The binder, a nanobody, covered a mostly helical surface of an Hpt domain-containing protein from an unclassified Psychrosphaera. The patch was made up of a helix bearing exposed nonpolar side chains among small polar ones, the loop leading into it, and part of a neighbouring helix. All structures and changes in binding described here came from computation, and none was measured in the laboratory.

Target sequence: MAIDGISQIDGFDTGLGIKNCMDDESLYLSIVGMYVTQLKQNVIDLQAQFDLSDWESYGKTCHSIKGASASVGAVKIQQESSVLEAAGKNSDELTISDLHNEFLQLLSTTYEALESL

Starting nanobody: QVKLEESGGGLVQAGGSLRLSCAASGSTDSLNAMGWFRQAPGKEREFVADISVSGGSTYYADSVKGRFTIYRDNYKNTVYLQMNSLKPEDTAVYYCNALSFEGFAFYWGQGTQVTVSS

This is the structural model for those sequences.
Amino acid sequence: MAIDGISQIDGFDTGLGIKNCMDDESLYLSIVGMYVTQLKQNVIDLQAQFDLSDWESYGKTCHSIKGASASVGAVKIQQESSVLEAAGKNSDELTISDLHNEFLQLLSTTYEALESL
Amino acid sequence: QVKLEESGGGLVQAGGSLRLSCAASGSTDSLNAMGWFRQAPGKEREFVADISVSGGSTYYADSVKGRFTIYRDNYKNTVYLQMNSLKPEDTAVYYCNALSFEGFAFYWGQGTQVTVSS
Repeated sequence: MAIDGISQIDGFDTGLGIKNCMDDESLYLSIVGMYVTQLKQNVIDLQAQFDLSDWESYGKTCHSIKGASASVGAVKIQQESSVLEAAGKNSDELTISDLHNEFLQLLSTTYEALESL
Repeated sequence: QVKLEESGGGLVQAGGSLRLSCAASGSTDSLNAMGWFRQAPGKEREFVADISVSGGSTYYADSVKGRFTIYRDNYKNTVYLQMNSLKPEDTAVYYCNALSFEGFAFYWGQGTQVTVSS
């Protein structure tokens, strides 16, 4: 079952995600599909924003990732996006530079794992 | 806040068709998805279908796949549910819903009755 596969992904709490979806597994799977699509675009946007040193937009993109991750129970991405959202708002380039590449790798690995299910 | 207004419910014979409409107004820029749930008397509310605001991806409950089609009119912030080959088991109050990941908010319409006679 796709739910079981999602549960095996590091940093996913599917119990929380399904509860957020009113205990409806079909709704949850629909929302996870939308999350994959969003993460793909987020990776593209974050790289462009990083290359332009557009920290305000970077923080806004991380805010969006945080909300979507909370919805599906992607607690690891939710936590890391919260750190980078704050860094973007404060134009904390050092923090963003330290974390950017590993964060994008986490996002990419995650949507690839979700797509393989 | 988002307000959802449904229309299009009614009485139809088995095998017939209906189209439900749901118009969204208010702070609609933050919405990620719009869709439909239904609730038959004495049963739990269940997911029917939704469509993503970005990209137009659709998802259907197994019980309606192939018979129902959800689509969106971006110009009017309106989502539609075309229901074909209706069965008595489709009898329910149909609720439009919208979802925003921001704050993880669900918005609900008032519901519209669909009754399928045998």

Residues are numbered sequentially along each chain, without an antibody numbering scheme. Each variant was made from, and compared with, the best design so far, called the reference.

## Asn32 to Tyr and Tyr59 to Met

The first variant changed the binder's Asn32 to Tyr in CDR1 and Tyr59 to Met in CDR2. Asn32 had grazed target Met34 and Gln38, while Tyr59 had rested on Ser26 and Ser30. The pair was predicted to render the binder far less sticky toward the target, and the starting design remained the reference. No reliable pose emerged, so neither new contacts nor the responsible change could be identified.

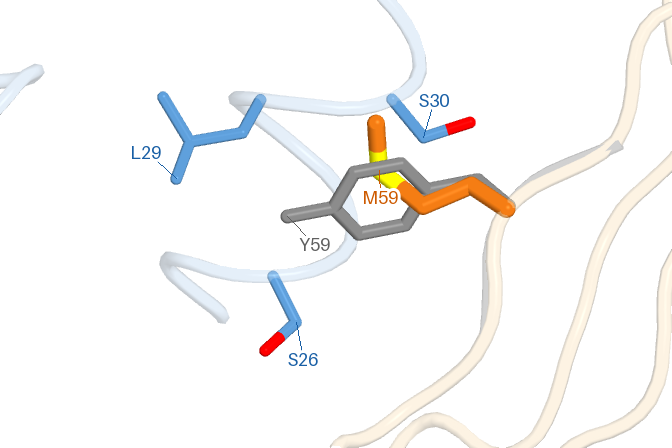
Tyr59 to Met near target Ser26, Leu29 and Ser30, with the variant laid onto the earlier pose and, as in all close-ups, the old side chain gray, the new one orange and target residues blue. The close-ups each come from a single predicted structure, whose polar contacts are dashed; the text goes by what most predictions agree on, which may be fewer bonds.

## Asp50 to Asn and Leu99 to Phe

Asp50 in CDR2, hydrogen-bonded to target Ser30, was changed to Asn, and Leu99 in CDR3, lying against target Ile31, to Phe. With both in place, binding was expected to increase, and this variant became the reference. The new residues kept the same partners. The binder's Phe101 gained target Met34 and Tyr35, and its Tyr59 traded Ser26 for Met34. The larger ring may have tightened the nonpolar packing, although this variant could not separate the two changes.

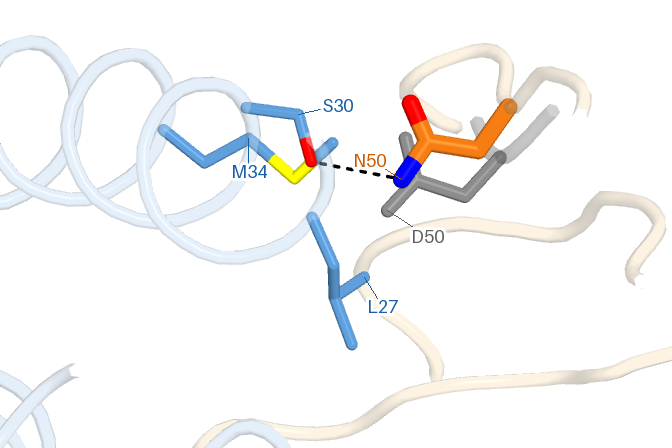
Asp50 to Asn, with target Leu27, Ser30 and Met34.

## Phe104 to Tyr

Phe104 in CDR3, which touched target Asn20, Ile31 and Ser71, was changed to Tyr. We expected weaker binding than for the reference, and Phe104 was retained. The tyrosine kept Asn20 and Ser71 but lost Ile31, as did the binder's Phe106, and Phe101 left target Gln38. The added hydroxyl found no hydrogen-bond partner and may have disturbed the neighbouring rings.

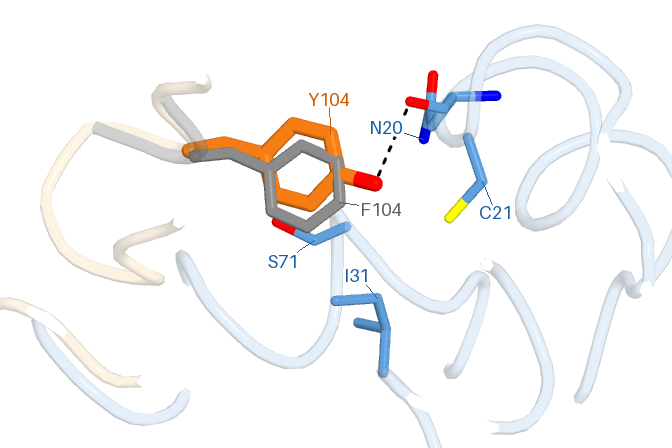
Phe104 to Tyr, with target Asn20, Cys21, Ile31 and Ser71.

## Ser52 to Asp

Ser52 in CDR2, which lay against target Met34, was changed to Asp. This made the binder stickier in the prediction and was carried forward. Asp52 still touched Met34, and the only other difference was that the binder's Phe106 lost target Ile31. The contacts did not explain the gain.

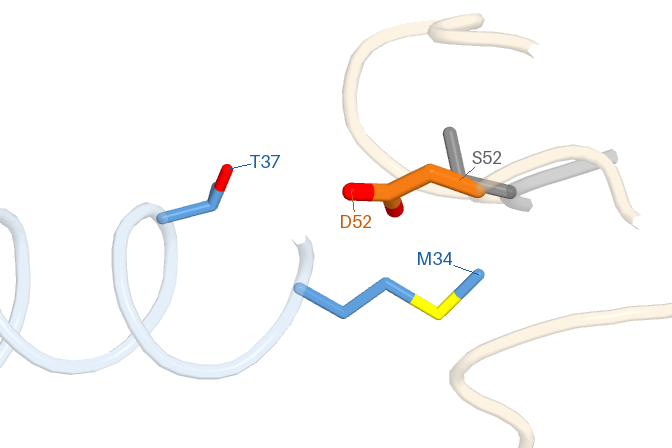
Ser52 to Asp, with target Met34 and Thr37.

## Phe104 to His and Phe106 to Val

In CDR3, Phe104 was changed to His and Phe106 to Val. The former had touched target Asn20 and Ser71, the latter Met22 and Leu27. Binding was expected to fall far below that of the reference, and both changes were dropped. His104 added target Ala70 and a hydrogen bond to Ser71, and Val106 kept its partners, but the pose shifted. In the binder's framework, Phe37 lost target Met22, while Phe47 lost Leu27 and its backbone hydrogen bond to Asp24. Shrinking both side chains probably unseated the binder, at a cost the new bond did not repay.

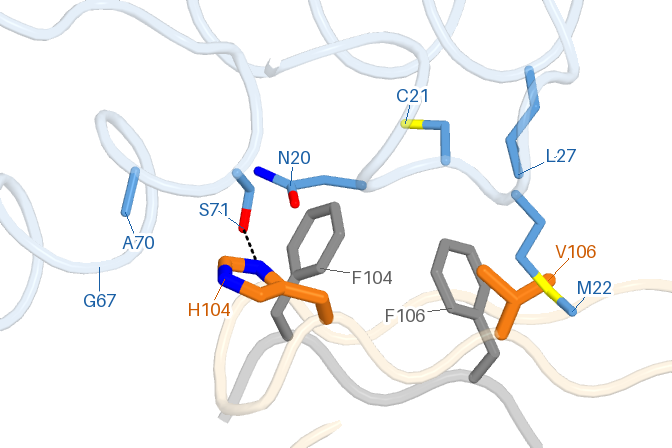
Phe104 to His and Phe106 to Val, with target Asn20, Cys21, Met22, Leu27, Gly67, Ala70 and Ser71.

## Phe106 to Arg

Phe106, the binder's ring over target Met22 and Leu27, was next changed alone to Arg. The predicted binding was much weaker, so the reference stood. Arg106 kept Met22 and hydrogen-bonded to the backbone of target Asn20, but no longer reached Leu27. A flexible, charged side chain was probably a poor cover for this hydrophobic patch.

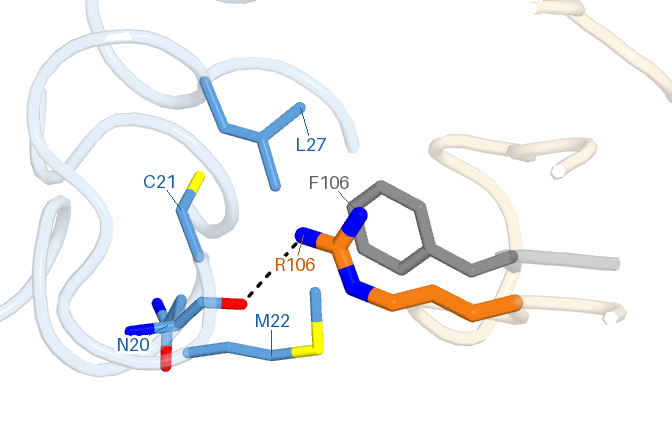
Phe106 to Arg, with target Asn20, Cys21, Met22 and Leu27.

## Tyr59 to His and Phe104 to Leu

Tyr59, then against target Ser30 and Met34, was changed to His, and Phe104, against target Asn20 and Ser71, to Leu. The modelled binder became far less sticky, and neither change was kept. His59 retained only Ser30, Leu104 kept both partners, and the binder's Phe101 exchanged target Gln38 for Ser71. Smaller side chains may have loosened the fit at either position.

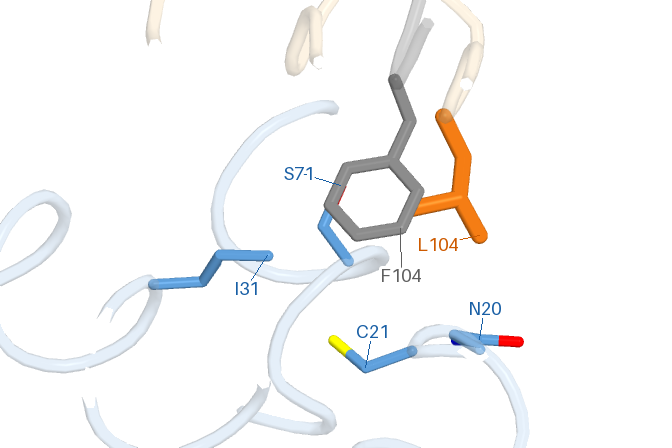
Phe104 to Leu, with target Asn20, Cys21, Ile31 and Ser71.

## Asp52 to Lys

Changing the binder's Asp52 to Lys reversed the charge beside its contact, target Met34. Binding was expected to decrease relative to the reference, and Asp52 stayed. Lys52 still touched Met34, but the binder's Tyr59 lost that contact, while Phe106 regained target Ile31. Length or positive charge could have been unfavorable, though the contacts did not distinguish between them.

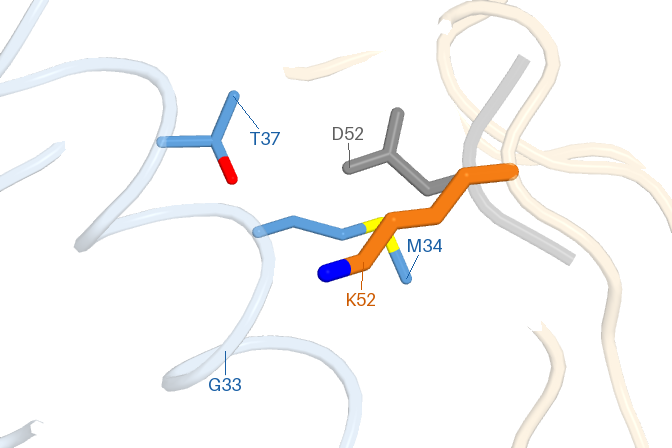
Asp52 to Lys, with target Gly33, Met34 and Thr37.

## Ile51 to Val and Asp52 to Leu

In CDR2, Ile51 was changed to Val and Asp52 to Leu. Ile51 had only brushed target Met34, whereas Asp52 had lain against it. For this variant we expected weaker binding, and it was set aside. Val51 made no lasting contact and Leu52 stayed on Met34. The binder's Tyr59 moved from target Met34 to Leu29, Phe99 gained Met34, and Phe101 lost Gln38. A hydrophobic residue beside the methionine offered no apparent advantage, although Val51 may have shared in the loss.

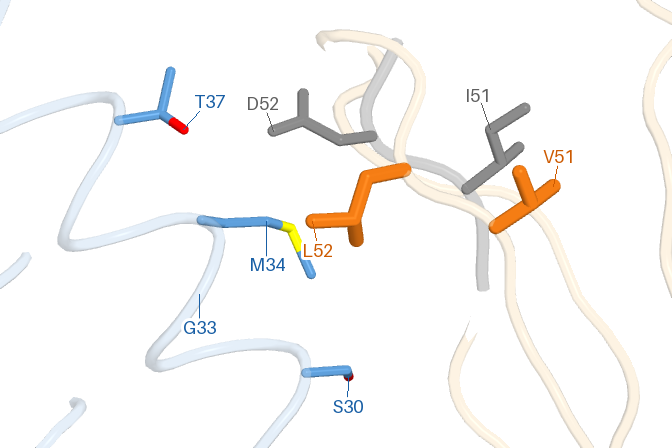
Asp52 to Leu and Ile51 to Val, with target Ser30, Gly33, Met34 and Thr37.

## Asn50 to Asp

The binder's Asn50, hydrogen-bonded to target Ser30, was returned to Asp. This left the binder about as sticky as before in the prediction, and the reference kept Asn50. The hydrogen bond persisted, as either side chain can accept one from serine. Charge seemed to matter little here, which pointed to Phe99 as the source of the earlier paired gain.

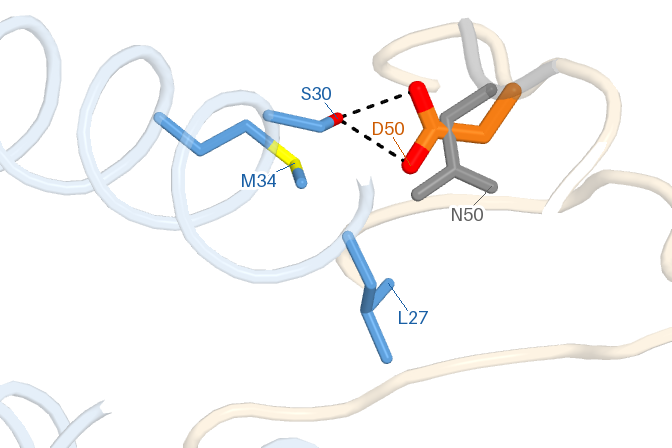
Asn50 to Asp, with target Leu27, Ser30 and Met34.

## Ala33 to Gly

Ala33 in CDR1, whose methyl group met target Met34, was changed to Gly. Binding was expected to increase, and the variant became the new reference. The glycine scarcely touched Met34, but the binder's Phe99 now reached that residue while Tyr59 lost it, and Asp52 formed a hydrogen bond to target Thr37. Removing the methyl group probably let the helix settle closer to these side chains.

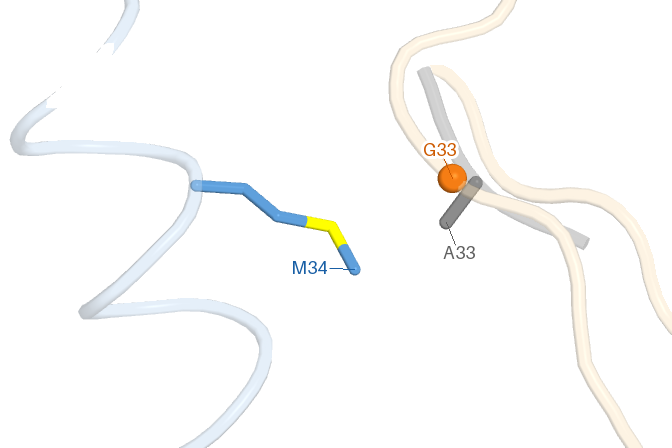
Ala33 to Gly, with target Met34.

## Asp52 to Ser

The binder's Asp52, now touching target Met34 and hydrogen-bonded to Thr37, was returned to Ser. We expected binding to be weaker than that of the reference, which was therefore unchanged. Ser52 kept Met34 but lost Thr37 altogether. Serine was probably too short to reach the threonine hydroxyl, although Asp had also been favored before that bond appeared.

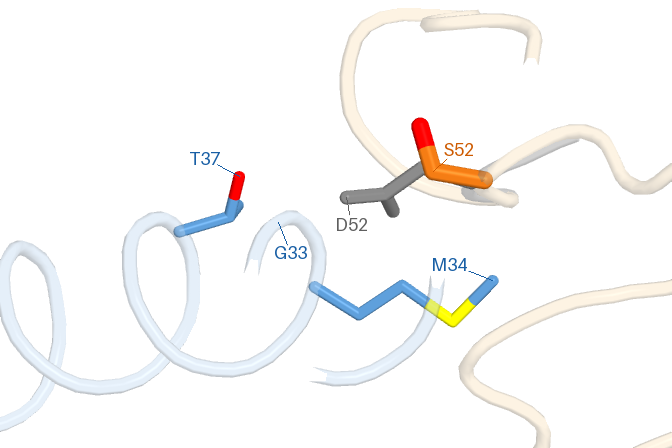
Asp52 to Ser, with target Gly33, Met34 and Thr37.

## Phe99 to Leu

The binder's Phe99, spanning target Ile31 and Met34, was returned to Leu. This single change was predicted to make the binder far less sticky and was discarded. Leu99 reached only Ile31, and the renewed contact of the binder's Tyr59 with Met34 did not compensate. The result isolated the value of Phe99, whose broad ring appeared to bridge successive turns of the helix.

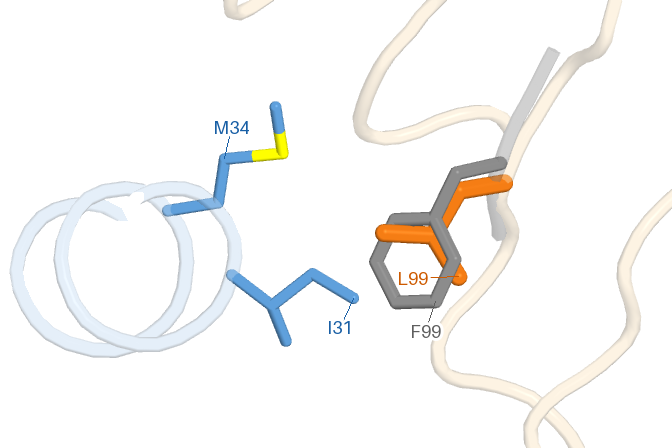
Phe99 to Leu, with target Ile31 and Met34.

## Phe101 to Tyr

Phe101 in CDR3 was changed to Tyr. It had sat between the target helices, touching Ile31, Met34, Tyr35, Gln38 and Ala68. Binding was expected to decrease sharply, and Phe101 was retained. The binder adopted a different pose, in which Tyr101 touched only target Gly67. The snug, largely nonpolar site probably could not take a hydroxyl without displacing the ring.

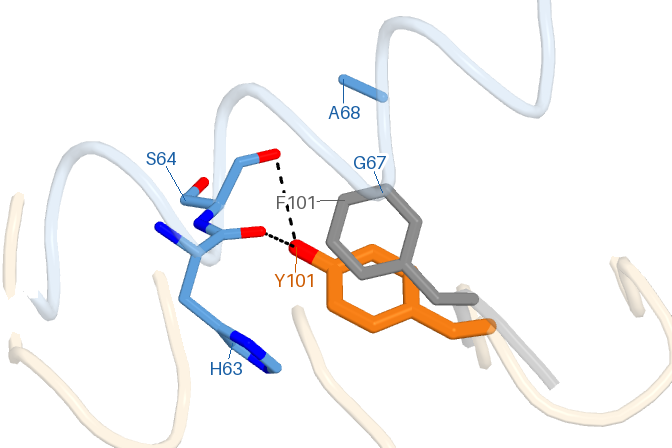
Phe101 to Tyr near target His63, Ser64, Gly67 and Ala68, with the old binder laid onto the new pose.

## Phe99 to Thr

The binder's Phe99, on target Ile31 and Met34, was changed to Thr. We expected much weaker binding, and the reference stood. Like leucine, threonine kept Ile31 and lost Met34, and new contacts elsewhere, including binder Phe106 with target Cys21, did not make up for it. Both replacements appeared too small to fill the space.

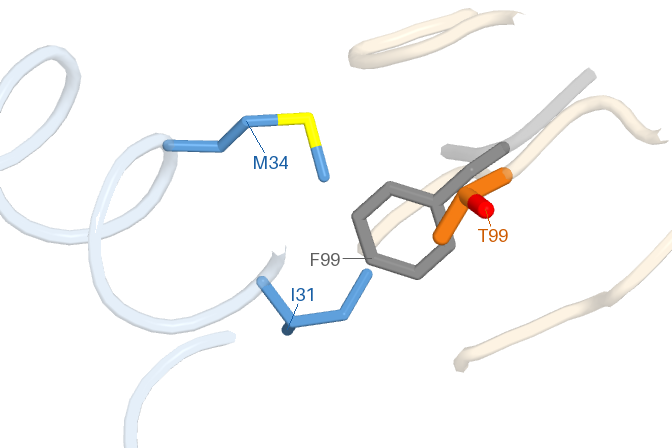
Phe99 to Thr, with target Ile31 and Met34.

## Asp52 to Met and Ser54 to Tyr

In CDR2, Asp52 was changed to Met and Ser54 to Tyr. Asp52 had touched target Met34 and hydrogen-bonded to Thr37, which Ser54 only skimmed. Together the changes rendered the modelled binder far less sticky, and they were not adopted. Met52 lay against target Gly33 and Met34 but lost Thr37, and Tyr54 remained at the margin. The missing hydrogen bond was a plausible cause, though the bulk of Tyr54 could also have contributed.

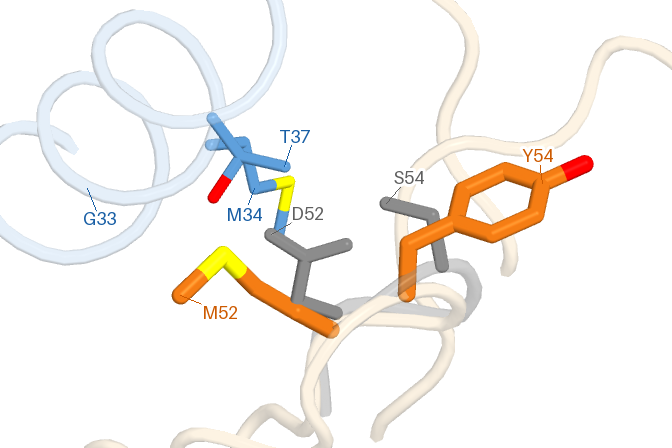
Asp52 to Met and Ser54 to Tyr, with target Gly33, Met34 and Thr37.

## Ser54 to Lys and Phe101 to Tyr

The binder's Ser54, at the fringe of target Thr37, was changed to Lys, and Phe101, nestled among target Ile31, Met34, Tyr35, Gln38 and Ala68, to Tyr. Binding was expected to drop steeply, and the reference was kept. Lys54 had no stable contact. Tyr101 hydrogen-bonded to the backbone of Ile31 and touched Ala68 and Ser71, but lost Met34, Tyr35 and Gln38. Hydrogen bonds from binder Asn32 to target Gln38 and from binder Asp52 to target Thr37 also disappeared. Since Tyr101 alone had caused a large predicted loss, it probably accounted for much of this one.

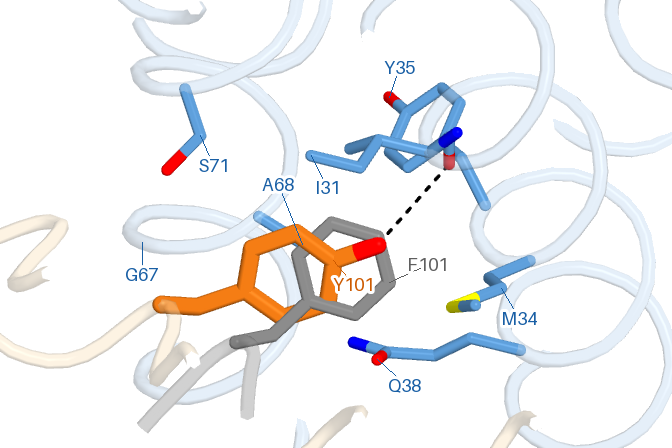
Phe101 to Tyr, with target Ile31, Met34, Tyr35, Gln38, Gly67, Ala68 and Ser71.

## The resulting design and the target's preferences

The best design overall combined Ala33 to Gly, Asp50 to Asn, Ser52 to Asp and Leu99 to Phe. Its interface was modelled with confidence, and its predicted binding was far stronger than that of the starting nanobody.

Final nanobody: QVKLEESGGGLVQAGGSLRLSCAASGSTDSLNGMGWFRQAPGKEREFVANIDVSGGSTYYADSVKGRFTIYRDNYKNTVYLQMNSLKPEDTAVYYCNAFSFEGFAFYWGQGTQVTVSS

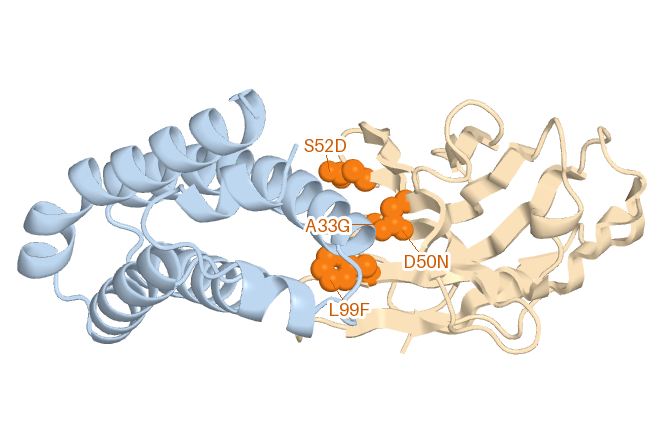
The final complex, with the target pale blue, the binder pale orange and the side chains that differ from the start as orange spheres.

The predictions favored a core of phenylalanines in CDR3: Phe99 across target Ile31 and Met34, Phe101 between the helices, Phe104 against Asn20 and Ser71, and Phe106 over Met22 and Leu27. The binder's framework residues Phe37, Phe47 and Trp108 extended the cover around target Met22 and Leu27 but were never varied.

Around that core, the predictions favored Gly at binder position 33 to leave room for target Met34, Asp at 52 to bond with target Thr37, and either Asn or Asp at 50 to bond with target Ser30. The binder's Asn32, bonded to target Gln38, and Tyr59, on target Ser30 and Gly33, were replaced only in paired changes, so their own importance stayed uncertain.

The changes to avoid, by these predictions, were smaller side chains at binder position 99, a ring hydroxyl at 101 or 104, Arg at 106, and replacement of Asp52 with Ser, Lys or probably a nonpolar residue. New hydrogen bonds from the CDR3 ring positions never made up for the packing lost with them.